Target, a DNA-binding protein from Burkholderiales: MTDDLARELNEQFVQQFGPILSSAELVKALGYSSMAAYRQAITRDTVPVPLFQIRNRRGRFALARDVAIWLSEQRRSATMGGSARSTNDAK

Starting binder, a nanobody (VHH): EVQLVESGGGLVQAGGSLRLSCAASGSISSANIMGWYRQAPGKQRVVVASIINGVLTLYSNSVKGRFTISRDNAKNTVYLQMNSLKPEDTAVYYCWLLFAGRGDYWGQGTQVTVSS

Folding the sequences together gives this model.
Amino acid sequence: MTDDLARELNEQFVQQFGPILSSAELVKALGYSSMAAYRQAITRDTVPVPLFQIRNRRGRFALARDVAIWLSEQRRSATMGGSARSTNDAK
Amino acid sequence: EVQLVESGGGLVQAGGSLRLSCAASGSISSANIMGWYRQAPGKQRVVVASIINGVLTLYSNSVKGRFTISRDNAKNTVYLQMNSLKPEDTAVYYCWLLFAGRGDYWGQGTQVTVSS
């Protein structure tokens, strides 16, 4: 069984914004403090999801699916994936 | 380490409203995802509503327009306002918080029962 969190978040994103997220959604969904902080991350190539351009549209875009996967992975990176080595267990 | 305690569940007639609260033992302001899940008898636990990075609210189709997730960082509390309740909303409701780099935390759940 795949990670239901990513599927559920993608469904919520797609329902609310469609399958492609613009900079306004990406700033919020990726947790940048401002559009300026987000633009710096683009310049430094540190945005954690693939970005792309769309013909005749300004700015950068990402697939809702990729953002949902990235958000769900924030839980798993804390646990190191697999079985049970979460920071919660260490305490 | 954060402990979460839900409250506000109970028995309500269809068409009614309930407000769930989730009190956290520590600060919620840095949570990357704040969420409410529910689990009906014999079914998998599924997401109902989420707040991403404190600012972006998302809802499942089944509750959109009827439920509202919110939070009060000063009180370290997440809320779920549930309006126009249906028997299909009957479930145990769980609060869930994700802190990137630290992990996720679940509450114990609160029962919501909607009678027809």
């Amino acid at each position: 069984m795949t990670d239901d969190l990513a599927r559920e978040l993608n469904e919520q994103f797609v329902q609310q914004f469609g399958p492609i997220l613009s900079s306004a959604e990406l700033v919020k969904a990726l947790g940048y403090s401002s559009m300026a902080a987000y633009r710096q991350a683009i310049t430094r190539d540190t945005v954690p999801v693939p970005l792309f351009q769309i013909r005749n549209r300004r700015g950068r875009f990402a697939l809702a699916r990729d953002v949902a996967i990235w958000l769900s992975e924030q839980r798993r990176s804390a646990t190191m994936g697999g079985s049970a080595r979460s920071t919660n267990d260490a305490k | 380490e954060v402990q979460l305690v839900e409250s506000g569940g109970g028995l309500v007639q269809a068409g009614g409203s309930l407000r769930l609260s989730c009190a956290a033992s520590g600060s919620i302001s840095s949570a990357n995802i704040m969420g409410w899940y529910r689990q009906a008898p014999g079914k998998q636990r599924v997401v109902v509503a989420s707040i991403i990075n404190g600012v972006l609210t998302l809802y499942s189709n089944s509750v959109k327009g009827r439920f509202t997730i919110s939070r009060d960082n000063a009180k370290n509390t997440v809320y779920l306002q549930m309006n126009s309740l249906k028997p299909e909303d009957t479930a145990v409701y769980y609060c869930w918080l994700l802190f990137a780099g630290r992990g996720d935390y679940w509450g114990q759940g609160t029962q919501v029962t909607v009678s027809s």

The site is mostly helical. The binder's CDR2 lies across target Gln12, Phe13, Gln16 and Phe17, and reaches Lys28, Ala29, Gly31 and Leu71. CDR3 meets target Leu5, Gln74 and Arg75, while the framework touches Glu8 and Gln15. Numbering is sequential along each chain and follows no antibody scheme.

All structures and binding effects here are model predictions, and experiments might show otherwise. Each step changes the reference, meaning the best design so far, and is compared with it.

## Step 1: W96K/R102Q/Y105S

The predicted affinity of W96K/R102Q/Y105S shows no real departure from the reference. Binder Trp96 rests on target Leu5, whereas lysine finds no steady partner. Position 102 trades a faint touch of target Ala78 for one of Thr79, and position 105 makes no lasting contact either way. The pose shifts, parting binder Ile52 from target Ala29 and binder Leu98 from target Gln74. The contacts do not explain why these losses cost so little. The starting design remains the reference.

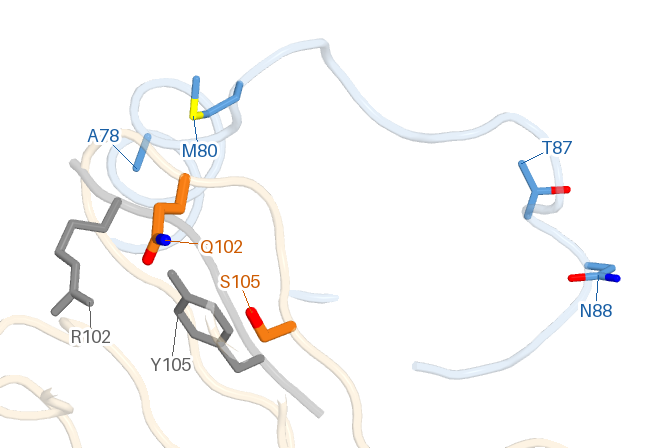
R102Q and Y105S near target Ala78, Met80, Thr87 and Asn88, with old side chains gray, new ones orange and target residues blue. Each close-up shows one of several predicted models, with close polar atoms joined by dashes; the text goes by what most predictions agree on, which may be fewer bonds.

## Step 2: L56E/Y59L

With L56E/Y59L, predicted binding deteriorates relative to the reference. Binder Leu56 sits among target Phe13, Phe17, Lys28 and Ala29. Glu56 appears in a different pose, against target Met1 and in a salt bridge with Arg65, while position 59 loses its light contact with target Gln12 and Gln16. A charge probably suits leucine's greasy niche poorly, although the second change may contribute. Neither is kept.

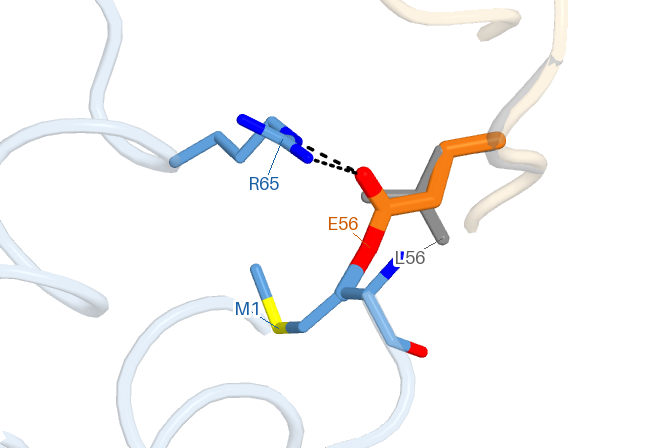
L56E with target Met1 and Arg65, the old binder laid onto the new pose.

## Step 3: V55Y

For binding to the target, V55Y is predicted to be detrimental. Binder Val55 leans on target Lys28, whose long side chain offers a nonpolar surface. With tyrosine, the complex cannot be placed reliably. The ring may be too bulky here, and valine stays.

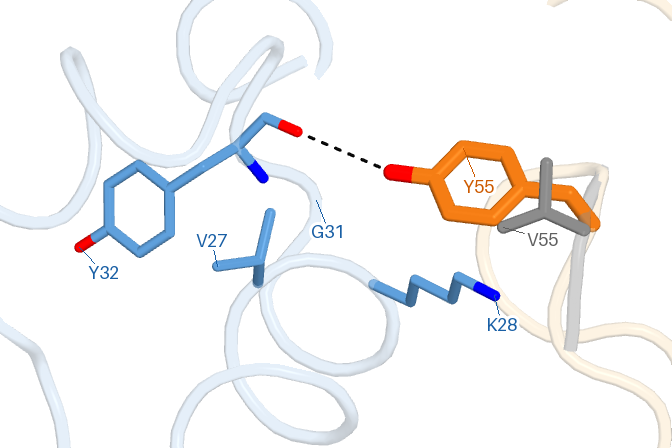
V55Y near target Val27, Lys28, Gly31 and Tyr32.

## Step 4: G101W

The G101W mutant is classed as affinity-enhancing in the prediction. Binder Gly101 only grazes target Gln74 and Ala78. Trp101 lies against target Gln74 and Arg76, and its backbone hydrogen-bonds to that of Gln74. The broad ring plausibly covers these long side chains and steadies CDR3 where the backbones can pair. This design becomes the reference.

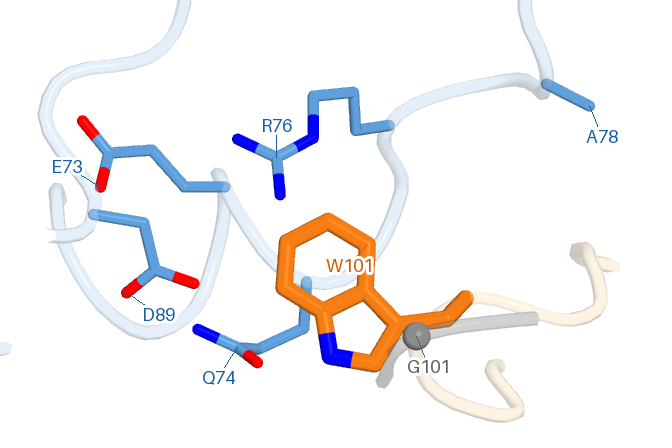
G101W near target Glu73, Gln74, Arg76, Ala78 and Asp89.

## Step 5: L98Y

The predicted affinity of L98Y marks a decline from the reference. Binder Leu98 nestles against target Gln74 and Arg75. Tyrosine keeps these contacts and adds hydrogen bonds to the target backbone at Leu71, Ser72, Gln74 and Arg75. However, binder Trp101 loses both its backbone bond and its packing with Gln74. New hydrogen bonds apparently do not pay for disturbing a neighbour, and leucine is retained.

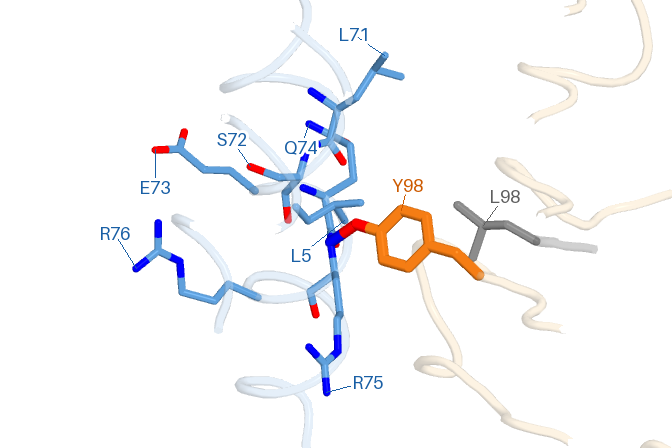
L98Y beside target Leu5 and the stretch from Leu71 to Arg76.

## Step 6: N53D/D104W

With N53D/D104W, predicted binding deteriorates sharply, and no dependable pose emerges. In the reference, binder Asn53 hydrogen-bonds to the backbone of target Lys28 and Ala29 and touches Gly31, while binder Asp104 lies against target Arg75. Aspartate lacks asparagine's ability to donate to backbone carbonyls, and tryptophan puts bulk in place of a negative charge beside an arginine. Either could be responsible, and both are dropped.

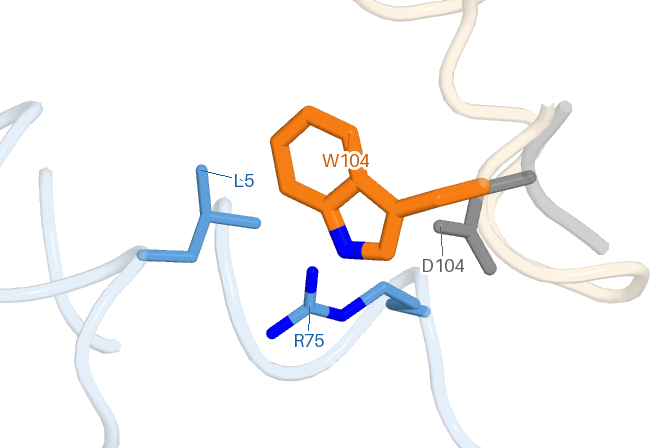
D104W near target Leu5 and Arg75, the variant laid onto the earlier design's pose.

## Step 7: W101Q

For target binding, W101Q is expected to be detrimental. Binder Gln101 merely brushes target Gln74, Ser77 and Ala78, without tryptophan's packing or backbone bond. Binder Ala100 also leaves target Gln74, and binder Val47 leaves target Gln12. A flexible polar side chain seems unable to hold the loop as the ring does, so Trp101 stays.

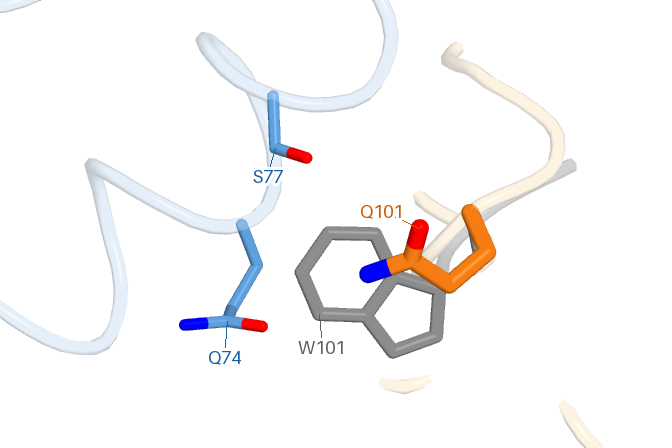
W101Q with target Gln74 and Ser77, the old binder laid onto the new pose.

## Step 8: S50A/I52P/V55I

The prediction classes S50A/I52P/V55I as strongly affinity-reducing, and gives it no trustworthy pose. In the reference, binder Ser50 hydrogen-bonds to target Gln12, Ile52 contacts target Ala29 and Leu71, and Val55 meets target Lys28. Alanine removes the hydroxyl, proline may distort the CDR2 backbone, and isoleucine adds bulk. Their effects cannot be separated, and none is carried forward.

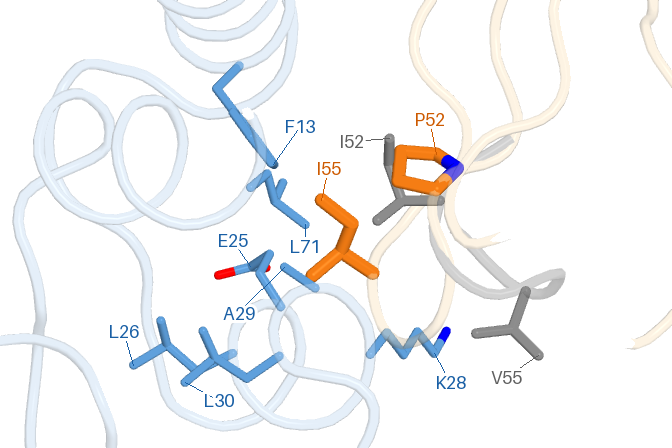
V55I and I52P near target Phe13, Lys28, Ala29 and Leu71, the variant laid onto the earlier design's pose.

## Step 9: L98H

For L98H, computed affinity declines from the reference. Binder His98 hydrogen-bonds to the backbone of target Leu71 but gives up leucine's packing against Gln74 and Arg75. Binder Trp101 and Asp104 also lose their packing with those target residues. As with tyrosine, a polar ring gains hydrogen bonding while apparently unsettling the loop. Leu98 remains.

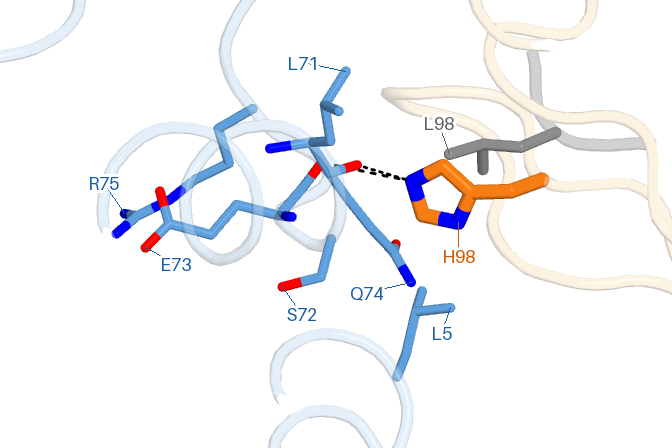
L98H near target Leu5 and Leu71 through Arg75.

## Step 10: L58S

Relative to the reference, L58S makes predicted binding deteriorate severely. Binder Leu58 covers target Gln12 and Phe13, and with serine no credible arrangement is found. Serine is short and polar, so it probably leaves the phenylalanine uncovered. This lone change marks position 58 as a likely hydrophobic anchor, and leucine is kept.

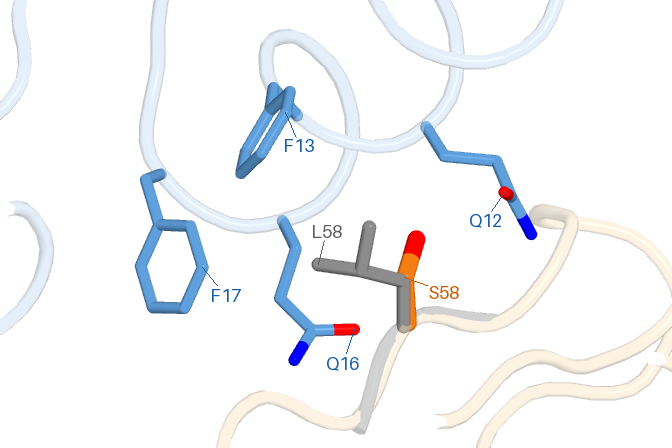
L58S near target Gln12, Phe13, Gln16 and Phe17, the variant laid onto the earlier design's pose.

## Step 11: A100V

For binding, A100V is predicted to be highly detrimental. Binder Ala100 sits against target Gln74, while the valine variant has no reliable pose. Valine branches right beside the backbone, which could crowd the contact or restrict the loop's shape, though no contacts are available to confirm this. The reference stands.

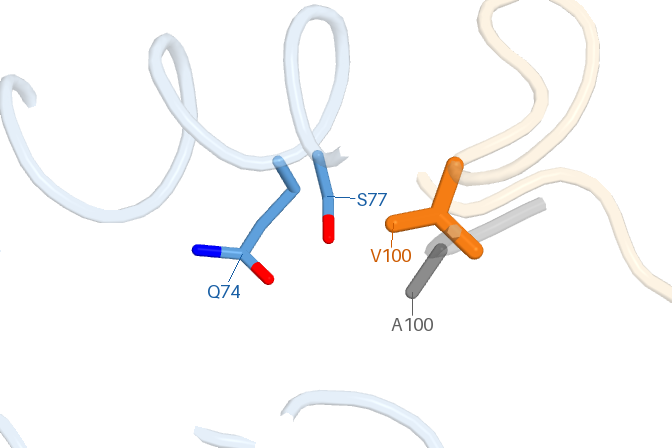
A100V near target Gln74 and Ser77.

## Step 12: I52Y

The I52Y mutant falls in the strongly affinity-reducing class by prediction. Binder Ile52 fits between target Ala29 and Leu71, and with tyrosine the placement becomes uncertain. This nonpolar space probably suits a compact aliphatic group better than a long ring tipped with a hydroxyl. Isoleucine stays.

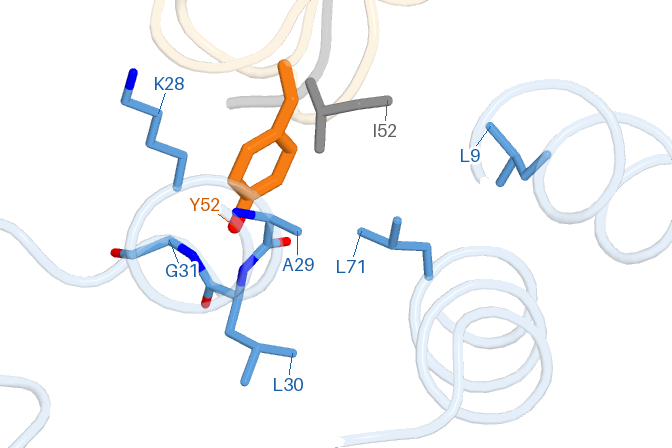
I52Y near target Leu9, Lys28 through Gly31, and Leu71, the variant laid onto the earlier design's pose.

## Step 13: M34A/W101G

The modelled affinity of M34A/W101G represents a decline from the reference. Binder position 34 has no steady target contact with either side chain. Gly101 loses tryptophan's packing and backbone bond, and only skims target Gln74. Binder Ile52 gains target Phe13, but binder Val47 and Ala100 lose target Gln12 and Gln74. The result agrees with step 4, although M34A could also affect the fold. Both changes are discarded.

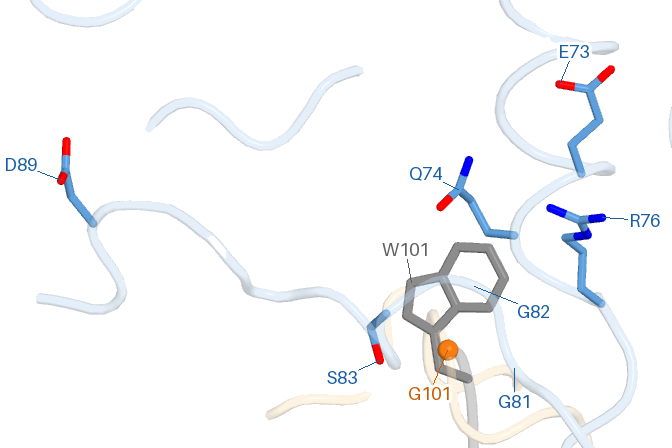
W101G near target Glu73, Gln74, Arg76 and Asp89.

## Step 14: S50R

With S50R, predicted binding improves on the reference. Binder Ser50 offers only a hydrogen bond to target Gln12. Arginine preserves it, lays its long stem against target Leu9 and forms a salt bridge with Glu8, matching both the nonpolar and the acidic parts of this helix. Binder Ile52 gains target Phe13, while binder Asn61 loses a backbone hydrogen bond to target Gln15. Arg50 joins Trp101 in the new reference.

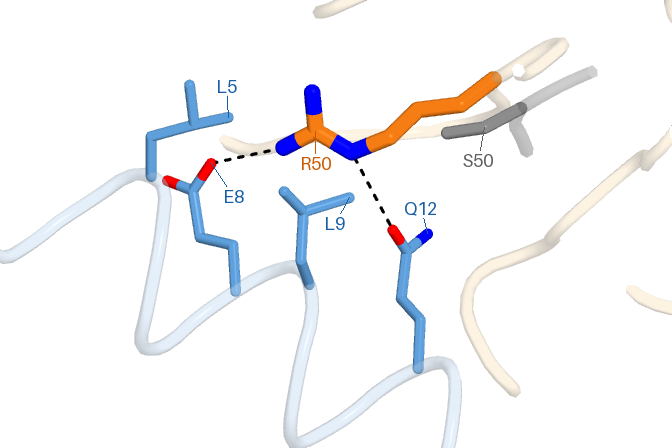
S50R with target Leu5, Glu8, Leu9 and Gln12.

## Step 15: N32L/A100Q

For binding to the target, N32L/A100Q is predicted to be beneficial. Binder Asn32 hardly reaches target Gln74, whereas leucine settles against both Leu71 and Gln74. Binder Gln100 keeps alanine's contact with Gln74 and adds a hydrogen bond. Binder Ile33 now meets target Leu9, though binder Asp104 leaves target Arg75.

Glutamine is larger than valine but unbranched near the backbone, so shape may matter more than size at position 100. The credit cannot be divided, and both changes enter the reference.

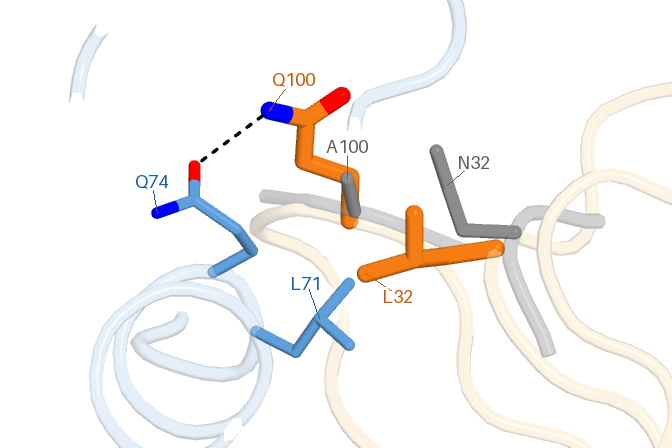
N32L and A100Q with target Leu71 and Gln74.

## Step 16: R50H/L56F/L58M

As modelled, R50H/L56F/L58M is strongly affinity-reducing. Binder His50 still contacts target Leu9 and hydrogen-bonds to Gln12, but the salt bridge to Glu8 is gone. Binder Phe56 adds target Phe13 and Glu25 to leucine's partners, and Met58 adds target Gln16. Binder Tyr37 and Asp104 also pick up target Glu8 and Arg75, respectively.

A wider footprint need not mean a better fit. The missing salt bridge may matter, but the contacts alone do not account for so large a drop. The reference is unchanged.

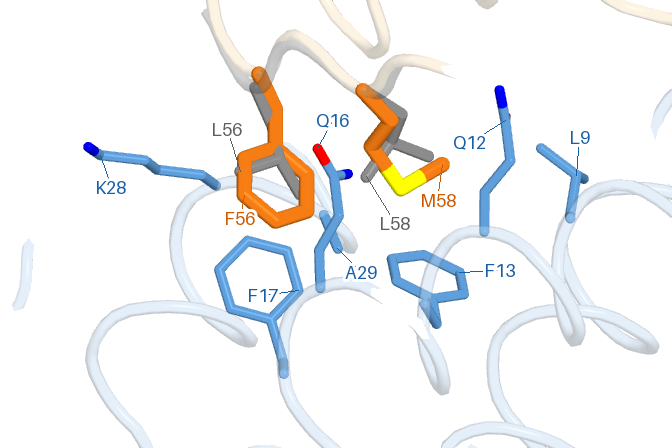
L56F and L58M near target Phe13, Gln16, Phe17, Lys28 and Ala29.

## Step 17: L32Y/F99L/W101G

The predicted affinity of L32Y/F99L/W101G is an improvement over the reference. Binder Tyr32 keeps leucine's packing with target Leu71 and Gln74 and adds hydrogen bonds to the backbone of Leu71 and Arg75. Position 99 stays peripheral, with leucine lightly touching target Gln74 and Arg75. Binder Gly101 loses the ring's packing yet keeps the backbone bond to Gln74. Binder Arg102 now pairs its backbone with that of target Arg75, and binder Leu98 reaches target Leu5.

Unlike in step 13, the backbone pairing survives without tryptophan, perhaps because the surrounding residues now position the loop. No change can be credited alone, and all three are carried forward.

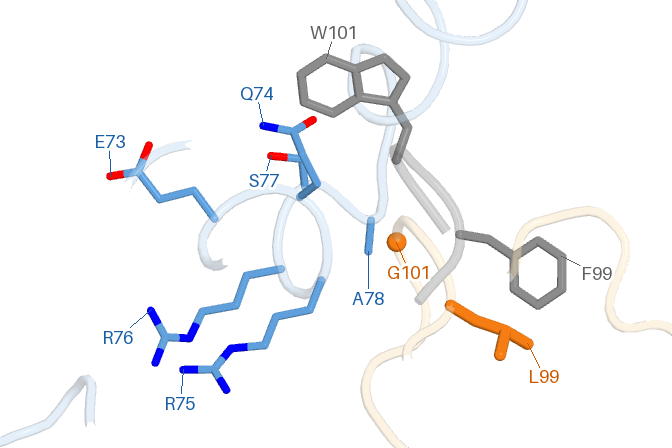
W101G and F99L beside target Glu73 through Ala78.

## Step 18: Y32V/L98G/Q100R

With Y32V/L98G/Q100R, predicted binding deteriorates against the reference. Binder Val32 still touches target Gln74 but loses the Leu71 packing and tyrosine's hydrogen bonds. Binder Gly98 gives up target Leu5 and scarcely meets Arg75. Binder Arg100 hydrogen-bonds to target Gln74 in place of glutamine's packing, and binder Asp104 gains a salt bridge with target Arg75. These polar gains seem not to offset the losses at 32 and 98, and the changes are not kept.

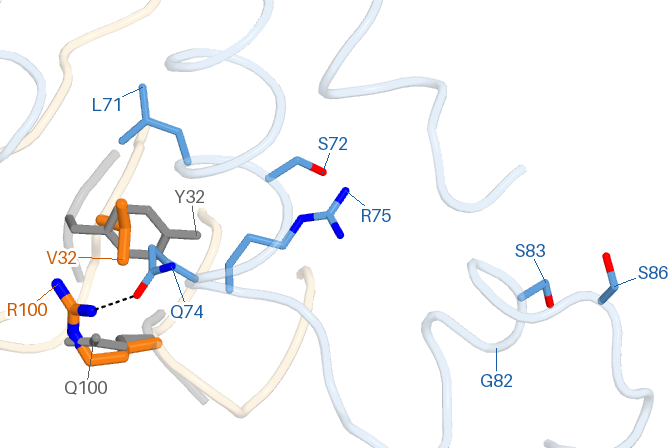
Q100R and Y32V near target Leu71, Ser72, Gln74 and Arg75.

## What the predictions favor

The best design overall comes from step 17 and differs from the start by N32Y/S50R/F99L/A100Q. It is predicted to bind far better than the starting binder, and its interface is modelled with confidence.

Final sequence: EVQLVESGGGLVQAGGSLRLSCAASGSISSAYIMGWYRQAPGKQRVVVARIINGVLTLYSNSVKGRFTISRDNAKNTVYLQMNSLKPEDTAVYYCWLLLQGRGDYWGQGTQVTVSS

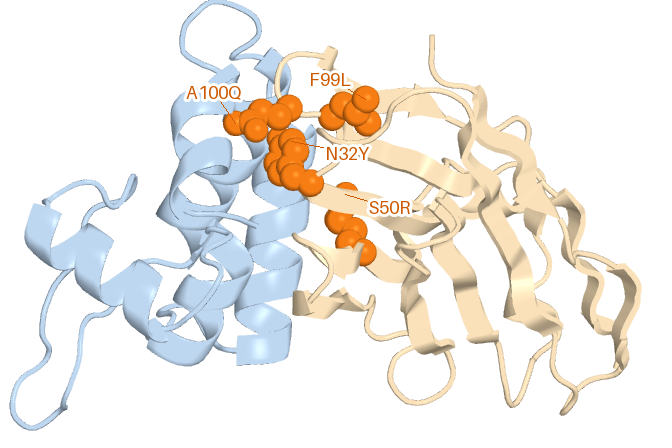
The whole final complex, with the target pale blue, the binder pale orange and side chains that differ from the start as orange spheres.

The predictions favor an aliphatic CDR2, with binder Ile52, Val55, Leu56 and Leu58 covering target Phe13, Phe17, Lys28, Ala29 and Leu71. The evidence is most direct at 52, 55 and 58, each of which is changed alone. Polar partners surround this patch: binder Asn53 bonds to the target backbone at Lys28 and Ala29, and a long, positive Arg50 spans target Glu8, Leu9 and Gln12.

Around target Leu71, Gln74 and Arg75, they favor a binder with tyrosine at 32 for packing and hydrogen bonding, leucine at 98, and a side chain unbranched near the backbone, such as glutamine, at 100. The binder backbone from 101 to 103 pairs with that of target Gln74 and Arg75. Tryptophan at 101 helps in the starting loop, but glycine serves once the pairing holds without it.

The predictions argue against tyrosine at binder positions 52 and 55, serine at 58, polar rings at 98 and valine at 100. With less certainty, since these changes come in groups, they also disfavor acidic residues at 53 and 56 and proline at 52. Throughout, added contacts tend to pay only when the existing anchors stay in place.